Mutating a minibinder against UDP-glucose 4-epimerase

The target is UDP-glucose 4-epimerase from Methanohalophilus.

Target sequence: MRNLLEGEHTYFTGCNRFIPTCVGNSHANNLHHRRTHLKRFVYFSSAAIYGDTLHTPIDENHPTQPLSPYGVSKLAGEQYALMYHRAFGLPVAVLRPFNIYSPRQDPSNPYSGVITKFIERAKAGQSPVIFGDGEQTRDFISVHDIVDLVELLVEKDAAIGRVFNAGTGTQTAVNRLAEIVLEVFGSDLALEYREARTGDIRHSVADISAAKTLGFVPQVSLEEGLAEFAGE

Starting binder sequence: MKTLYERIYDVVEDAMPLDAEAEASLAAGEDDAMVSFEFLAVYDGDGEPDEEAERLFRSLASSLRRLFSSYRTRITDSIIFLPS

Predicted complex (target, then binder):
Amino acid sequence: MRNLLEGEHTYFTGCNRFIPTCVGNSHANNLHHRRTHLKRFVYFSSAAIYGDTLHTPIDENHPTQPLSPYGVSKLAGEQYALMYHRAFGLPVAVLRPFNIYSPRQDPSNPYSGVITKFIERAKAGQSPVIFGDGEQTRDFISVHDIVDLVELLVEKDAAIGRVFNAGTGTQTAVNRLAEIVLEVFGSDLALEYREARTGDIRHSVADISAAKTLGFVPQVSLEEGLAEFAGE
Amino acid sequence: MKTLYERIYDVVEDAMPLDAEAEASLAAGEDDAMVSFEFLAVYDGDGEPDEEAERLFRSLASSLRRLFSSYRTRITDSIIFLPS
């Protein structure tokens, strides 16, 4: 497991920092074509930087008004990455994922997404718990589609210096999400509801027009993606 | 023998963002808030990373670490080499 705790400022680069071989030392001039060339530097931002939705779908020009320290930090990282592109020529591409889901995501992580929490409860024979009326909507994107978009950010020079929403462009109500999870696990349990949380975004859906210019097409429906969890 | 797809998949798993709803709950618990910064560097070639690029990344990461030192902070840098 990589460093996940504060105070651990170790960079894991694939180079041992005690050995100069990580610095790409000069060997013979006739071998310089063997030196690595940085092709792309991808920063993983977040749709959390947008904050309250002022319009839907959310395009990349939407104001950034984060509602949390997490969102503020992601925006700061994005601004630093893009500044390094403009100032130093770093070939930066920025990804702004909406709600990613993956069968590998650790359900014991308290920071895990709503899908992971619903799956955990369904596996335990318990009802999904919905905060609010469940009519809030999100854009849920499979990890497989995120990987496809990252591959495009790496391969397409048109991605350099640009920012891309990573979503499907499809709104899904949290009520509908919970129903799909119960169907996948063969449960007929009723949904449970709790008081809405302060700061919850009502509707969140990506405008993916920018990603489409790179050839991005989401391939995994929510129903297909959630069925993968049942095979776990 | 991982493919490019599988290597990127691993990076995405490490970089998966917090659920905004869980994030909103965590904002009220200031000392327990976690911030994270995930980067993927992809190099053409099968040698050592470019020294200037690595220096720039370390500078960037150091700045972010200083800015958010009052939080639990994770910074990761995944590297993929694309063979020539």
């Amino acid at each position: 497991m990589r460093n996940l705790l504060e105070g651990e400022h170790t960079y894991f680069t694939g180079c041992n920092r005690f050995i100069p071989t990580c610095v790409g030392n000069s060997h013979a001039n006739n071998l310089h074509h063997r030196r690595t060339h940085l092709k792309r530097f991808v920063y993983f931002s977040s749709a959390a930087i947008y904050g309250d939705t002022l319009h839907t779908p959310i395009d990349e020009n939407h104001p950034t008004q984060p509602l949390s320290p997490y969102g503020v930090s992601k925006l700061a990282g994005e601004q630093y990455a893009l500044m390094y592109h403009r100032a130093f020529g770093l070939p930066v591409a920025v990804l702004r994922p909406f709600n990613i889901y993956s069968p590998r995501q650790d359900p014991s992580n308290p920071y895990s997404g709503v899908i992971t929490k619903f799956i955990e409860r369904a596996k335990a024979g318990q009802s999904p718990v919905i905060f609010g009326d469940g009519e809030q909507t999100r854009d849920f994107i499979s990890v497989h589609d995120i990987v496809d978009l990252v591959e495009l950010l790496v391969e397409k020079d048109a991605a350099i210096g640009r920012v891309f929403n990573a979503g499907t462009g499809t709104q899904t109500a949290v009520n509908r999400l919970a129903e799909i999870v119960l169907e996948v696990f063969g449960s007929d349990l009723a949904l449970e509801y709790r008081e809405a949380r302060t700061g919850d975004i009502r509707h969140s859906v990506a405008d993916i027009s920018a990603a489409k210019t790179l050839g991005f097409v989401p391939q995994v429906s929510l129903e297909e993606g959630l069925a993968e969890f049942a095979g776990e | 023998m991982k493919t490019l797809y599988e290597r990127i998949y691993d990076v995405v798993e490490d970089a998966m963002p917090l659920d905004a709803e869980a994030e909103a709950s965590l904002a009220a618990g200031e000392d327990d808030a976690m911030v994270s910064f995930e980067f993927l560097a992809v190099y053409d070639g099968d040698g050592e990373p470019d020294e200037e690029a690595e220096r720039l990344f370390r500078s960037l990461a150091s700045s972010l670490r200083r800015l958010f030192s009052s939080y639990r902070t994770r910074i990761t840098d995944s590297i993929i080499f694309l063979p020539s």

All structures and binding effects here are computed rather than measured, so they may be mistaken.

The first mutant is F68→Q + D77→E. In the binder's second helix, F68 rests against target S73 and A76, while D77, in its second strand, grazes target T13. The predicted effect is negative, and the starting design remains the parent. Neither new residue holds a steady contact, and the binder shifts. Losing the aromatic packing is a plausible cause, though the mutations are not tested separately.

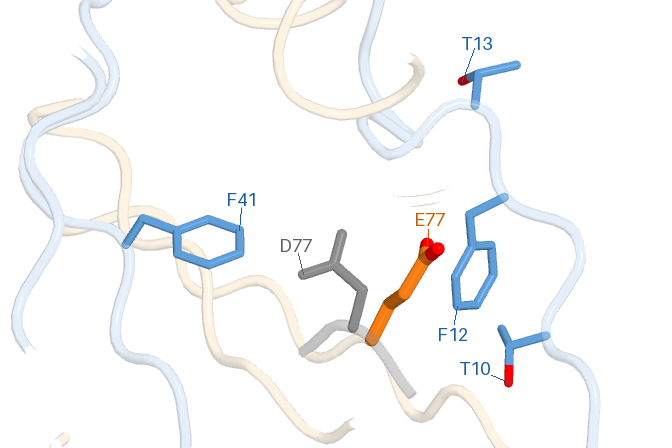
D77→E near target T10, F12, T13 and F41, with the old side chain gray, the new one orange and target residues blue. Throughout, dashed lines are the polar contacts of just the one model drawn; a bond that most other predictions lack is treated as absent in the text.

Next comes L4→Y + E13→T, in the first helix. L4 brushes target E151, and E13 hydrogen-bonds to target S102 and lies against R104. Predicted binding is essentially unchanged, so the parent stays. The tyrosine packs against target E151, and threonine keeps the glutamate's contacts, suggesting that position 13 needs no negative charge.

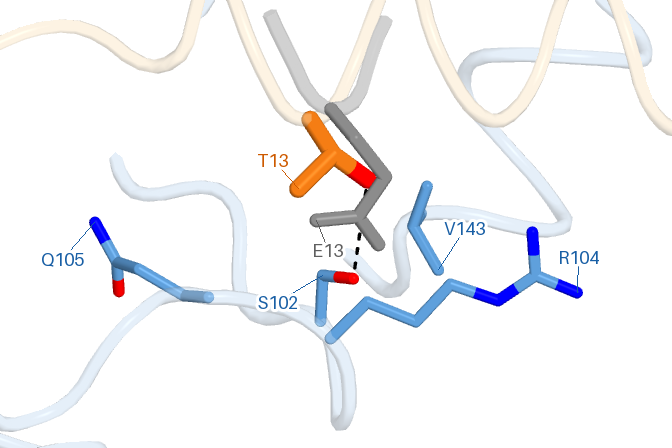
E13→T beside target S102, R104, Q105 and V143.

In M16→R + D77→L, the first-helix methionine starts out touching target I100, Y101, S102 and Q105, and the aspartate only skims target T13. The result is a predicted gain, and this mutant becomes the parent. R16 retains contact with target I100 and Q105, while L77 forms a backbone hydrogen bond with target Y11. Leucine suits a strand better than aspartate and may encourage this pairing, but either mutation could be responsible.

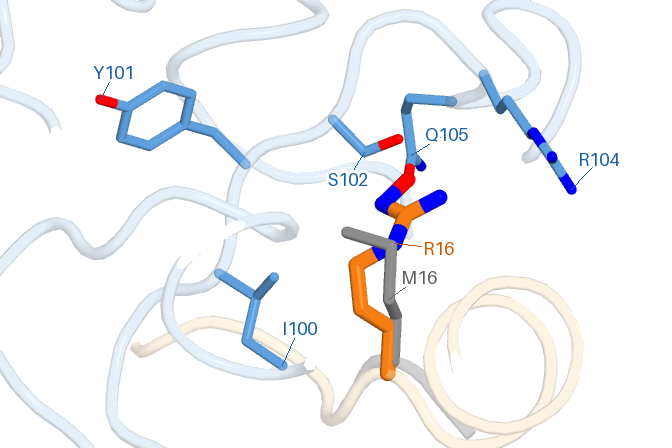
M16→R among target I100, Y101, S102 and Q105.

R16→K + T76→F alters that arginine, along with a second-strand threonine at the fringe of target Y11. The predicted effect is neutral, and neither is kept. K16 touches target I100 and hydrogen-bonds to S102, and F76 leans on target Y11. Either long, basic side chain seems acceptable at position 16.

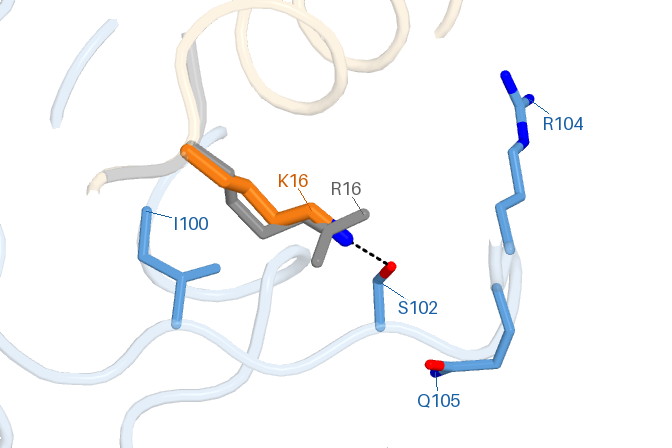
R16→K with target I100, S102, R104 and Q105.

V42→I + D44→Q lies in the first strand. Binder V42 pairs its backbone with target K39 and R40 and touches V154; D44 pairs with target H37 and touches K39. With no real predicted change, the parent stands. Both new residues preserve the pairing and add some packing, as might be expected where the main chain makes the hydrogen bonds.

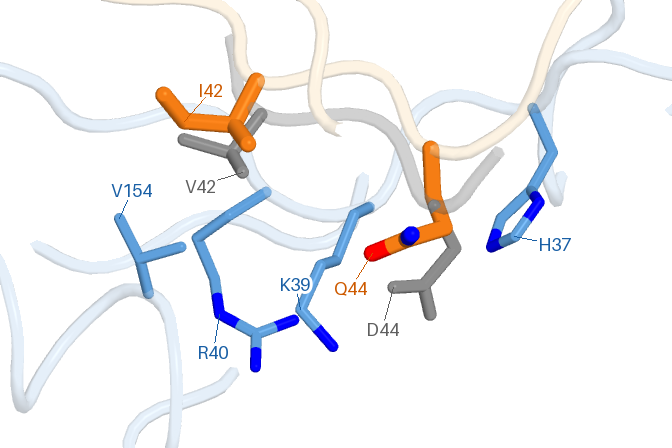
V42→I + D44→Q alongside target H37, K39, R40 and V154.

V11→A + L56→N replaces a first-helix valine that meets target F44 and a second-helix leucine that meets target Y84 and F88. The prediction hardly moves, and the parent is retained. A11 scarcely reaches target F44, and N56 keeps only target Y84. Binder V12 and L40 now pack against F44, perhaps compensating.

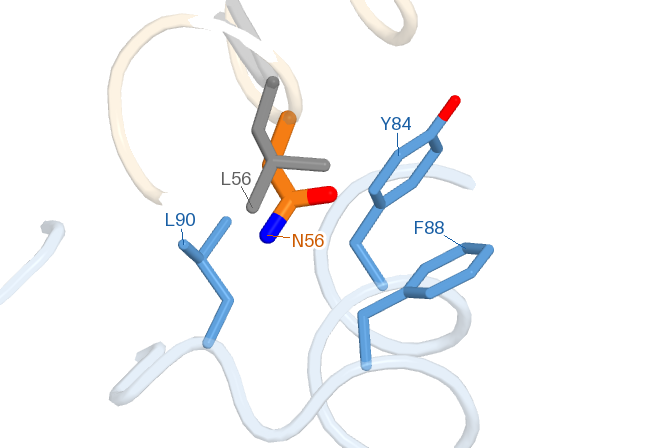
L56→N near target Y84, F88 and L90.

In D44→S + I79→L, the aspartate is paired with target H37 and touches K39, while the second-strand isoleucine grazes target G14. Neither gain nor loss is predicted, so both mutations are dropped. L79 packs against target Y11. Serine gives up the target K39 contact but keeps the pairing, again suggesting that the backbone matters most at position 44.

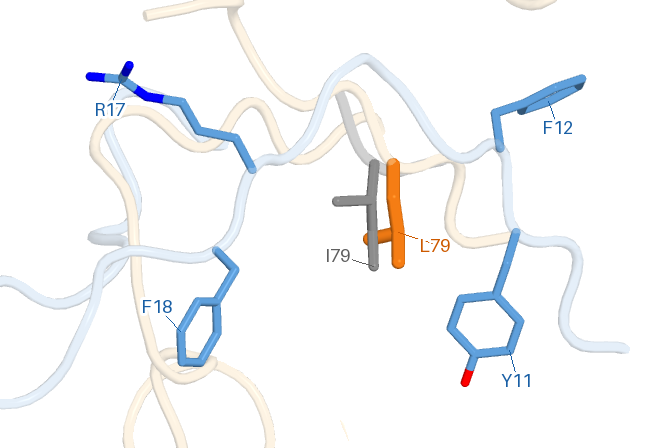
I79→L with target Y11, F12, R17 and F18.

E48→W + T76→S changes a loop glutamate with a backbone hydrogen bond to target T36, and the threonine that brushes target Y11. Predicted binding stays level, leaving the parent in place. W48 makes only glancing contact with target T36, as does S76 with target Y11. The large ring apparently finds little to grip.

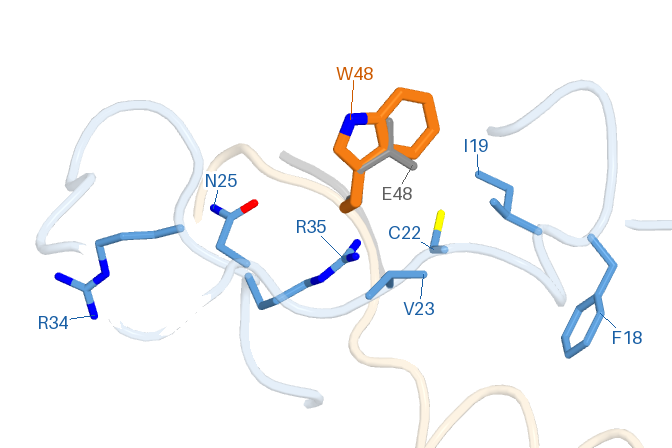
E48→W near target F18, I19, C22, R34 and R35.

L40→F + S78→N involves both strands: L40 pairs with the backbone of target V42, and S78 skims target G14. The predicted effect is again neutral, and the parent continues. F40 keeps the pairing and packs against target V42, V150 and V154, while N78 has no lasting contact. The binder shifts and its P17 and L18 lose contacts, possibly offsetting the added packing.

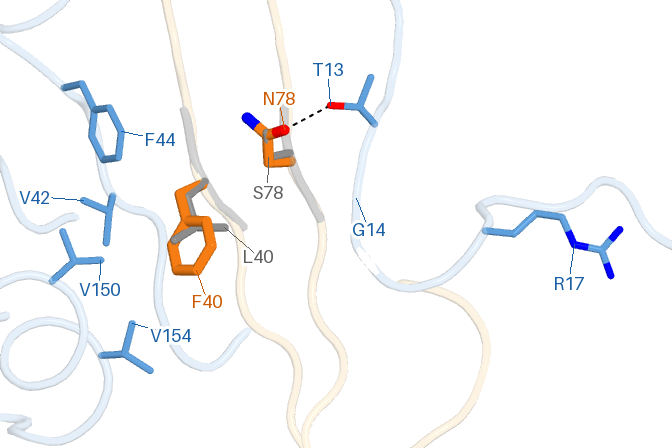
L40→F + S78→N with target G14, V42, V150 and V154.

In F37→L + I80→T, the first-strand phenylalanine sits against target Y43, S73 and G77, whereas I80, in the second strand, has no stable partner. A large loss is predicted, and the mutant is discarded. L37 touches target K74 instead, T80 remains unengaged, and binder E38 loses its salt bridge to K74. The flat ring probably fits over the target glycine in a way branched leucine cannot, although T80 may contribute indirectly.

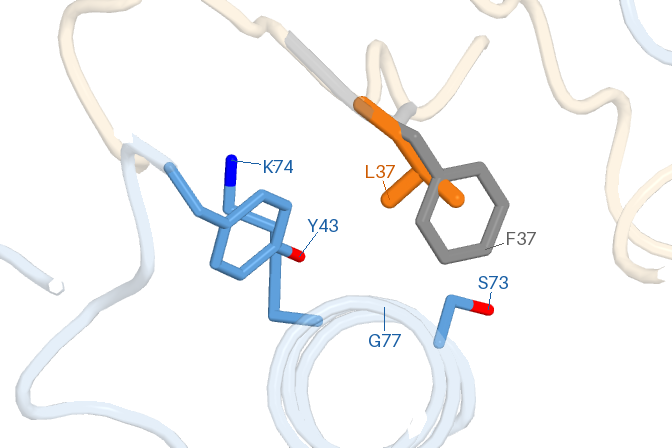
F37→L among target Y43, S73, K74 and G77.

L64→Y + Y71→N replaces a second-helix leucine lying on target G77 and Y80 and a loop tyrosine lying on target P69. The pair brings a predicted loss and is set aside. Y64 contacts target S73 and A76 instead, and N71 holds no steady contact. A ring may be too bulky at position 64, or the missing proline contact may matter.

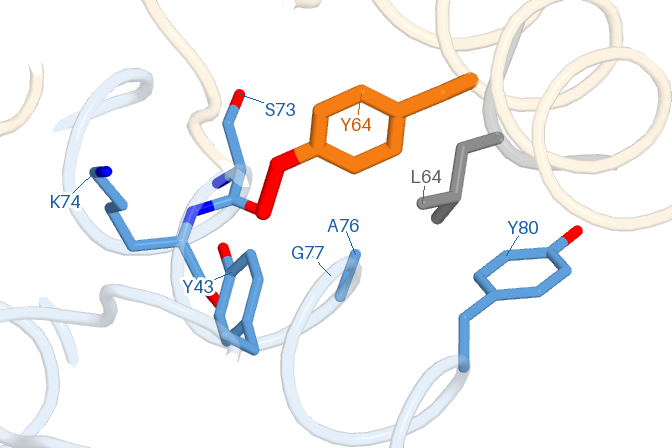
L64→Y beside target S73, A76, G77 and Y80.

In R7→Y + L60→W, the first-helix arginine has no regular target contact, while L60, in the second helix, nestles among target F41, Y80 and Y84. Here the predicted effect is negative, so the parent holds. Y7 reaches target N16, and W60 keeps its aromatic neighbors and adds target A81. However, binder S59 loses its packing and a hydrogen bond with target Y84, hinting that tryptophan crowds the site.

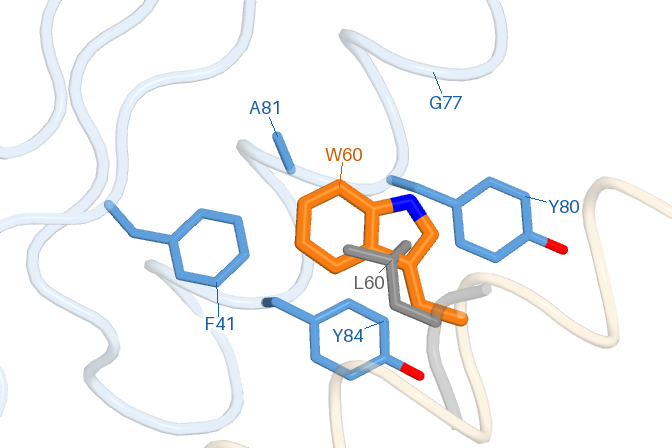
L60→W amid target F41, Y80, A81 and Y84.

Y9→W + L64→K changes both helices. Y9 hydrogen-bonds to target S102 and packs against R104, V143, H144 and V147; L64 covers target G77 and Y80. The predicted effect is strongly negative, and neither mutation is adopted. W9 keeps the packing and adds target P103 but lacks the hydrogen bond. K64 loses touch with the target, and binder F57 and L60 leave target F41. The same hydrogen bond disappears without predicted cost in R16→K + T76→F, so a charge on a hydrophobic face is the likelier, though unproven, cause.

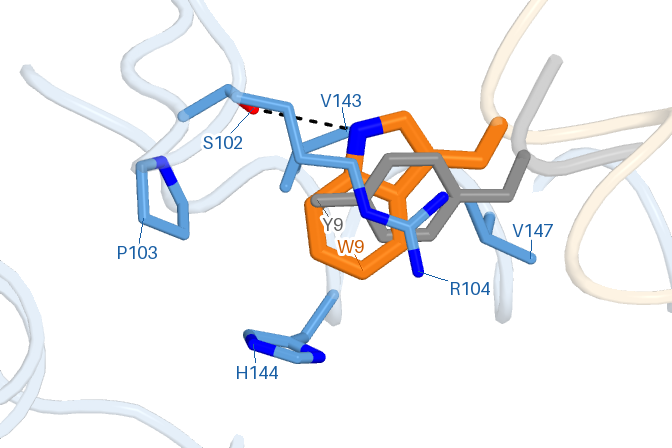
Y9→W with target S102, P103, R104, V143, H144 and V147.

V35→L + S63→T enlarges a first-strand residue touching target S73 and a second-helix residue touching target Y80. Predicted binding is about that of the parent, which is kept. Both contacts survive and L35 also reaches target Y70, but binder F37 and L64 each lose some packing, perhaps canceling any benefit.

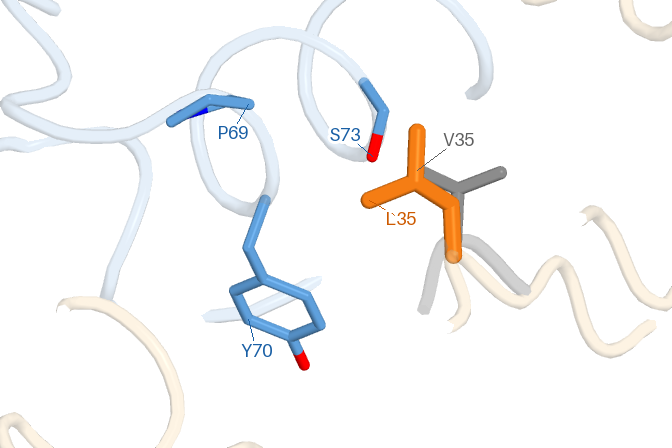
V35→L next to target P69, Y70 and S73.

In P17→R + T73→V, the first-helix proline rests on target P97 and I100, and the second-strand threonine brushes target E8 and H9. The predicted effect is positive, making this the new parent. R17 has no steady contact and V73 only grazes target H9, so their own contacts do not explain the result. The binder shifts, bringing its D19 into a hydrogen bond with target Y70 and its E13 against target V143. Removing proline may regularize the helix, and valine may favor the strand.

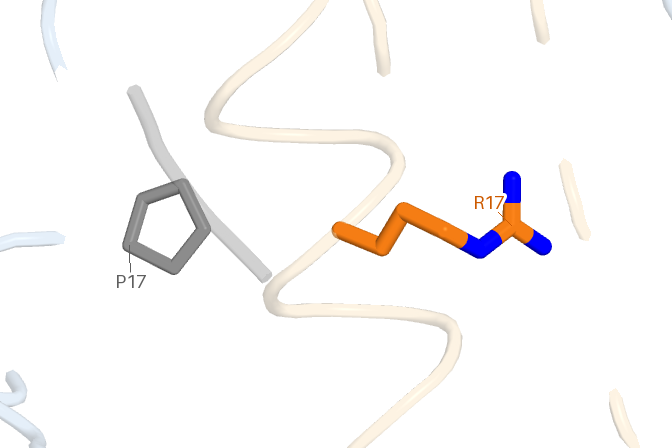
P17→R, with the old binder laid onto the new pose and no target residue near enough to draw.

The best design therefore carries M16→R + P17→R + T73→V + D77→L. It shows a large predicted gain over the start, and its interface is modeled with confidence.

Final binder sequence: MKTLYERIYDVVEDARRLDAEAEASLAAGEDDAMVSFEFLAVYDGDGEPDEEAERLFRSLASSLRRLFSSYRVRITLSIIFLPS

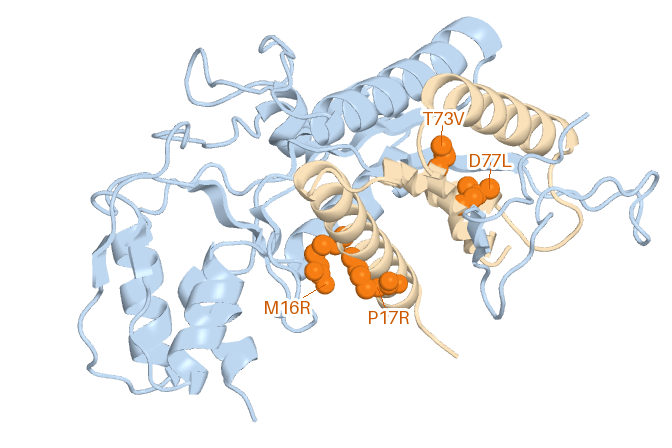
The final complex, with the target pale blue, the binder pale orange and mutated side chains as orange spheres.

The predictions favor a binder whose strands pair with the target backbone, through binder positions 38, 40, 42 and 44 and positions 75, 77 and 79. Several of these tolerate different side chains, and extra packing there brings no evident predicted gain. Against the target helix spanning S73 to Y84, the favored binder has aromatic rings at 37 and 68 and medium-sized hydrophobic residues, here leucines, at 60 and 64.

In the binder's first helix, the predictions support tyrosine at 9 against target V143, H144 and V147, a hydrogen-bonding residue at 13, a long basic one at 16 and no proline at 17. They argue against removing the rings at 37 and 68, enlarging 60, or placing bulk or charge at 64, though each preference is inferred from mutations made in pairs.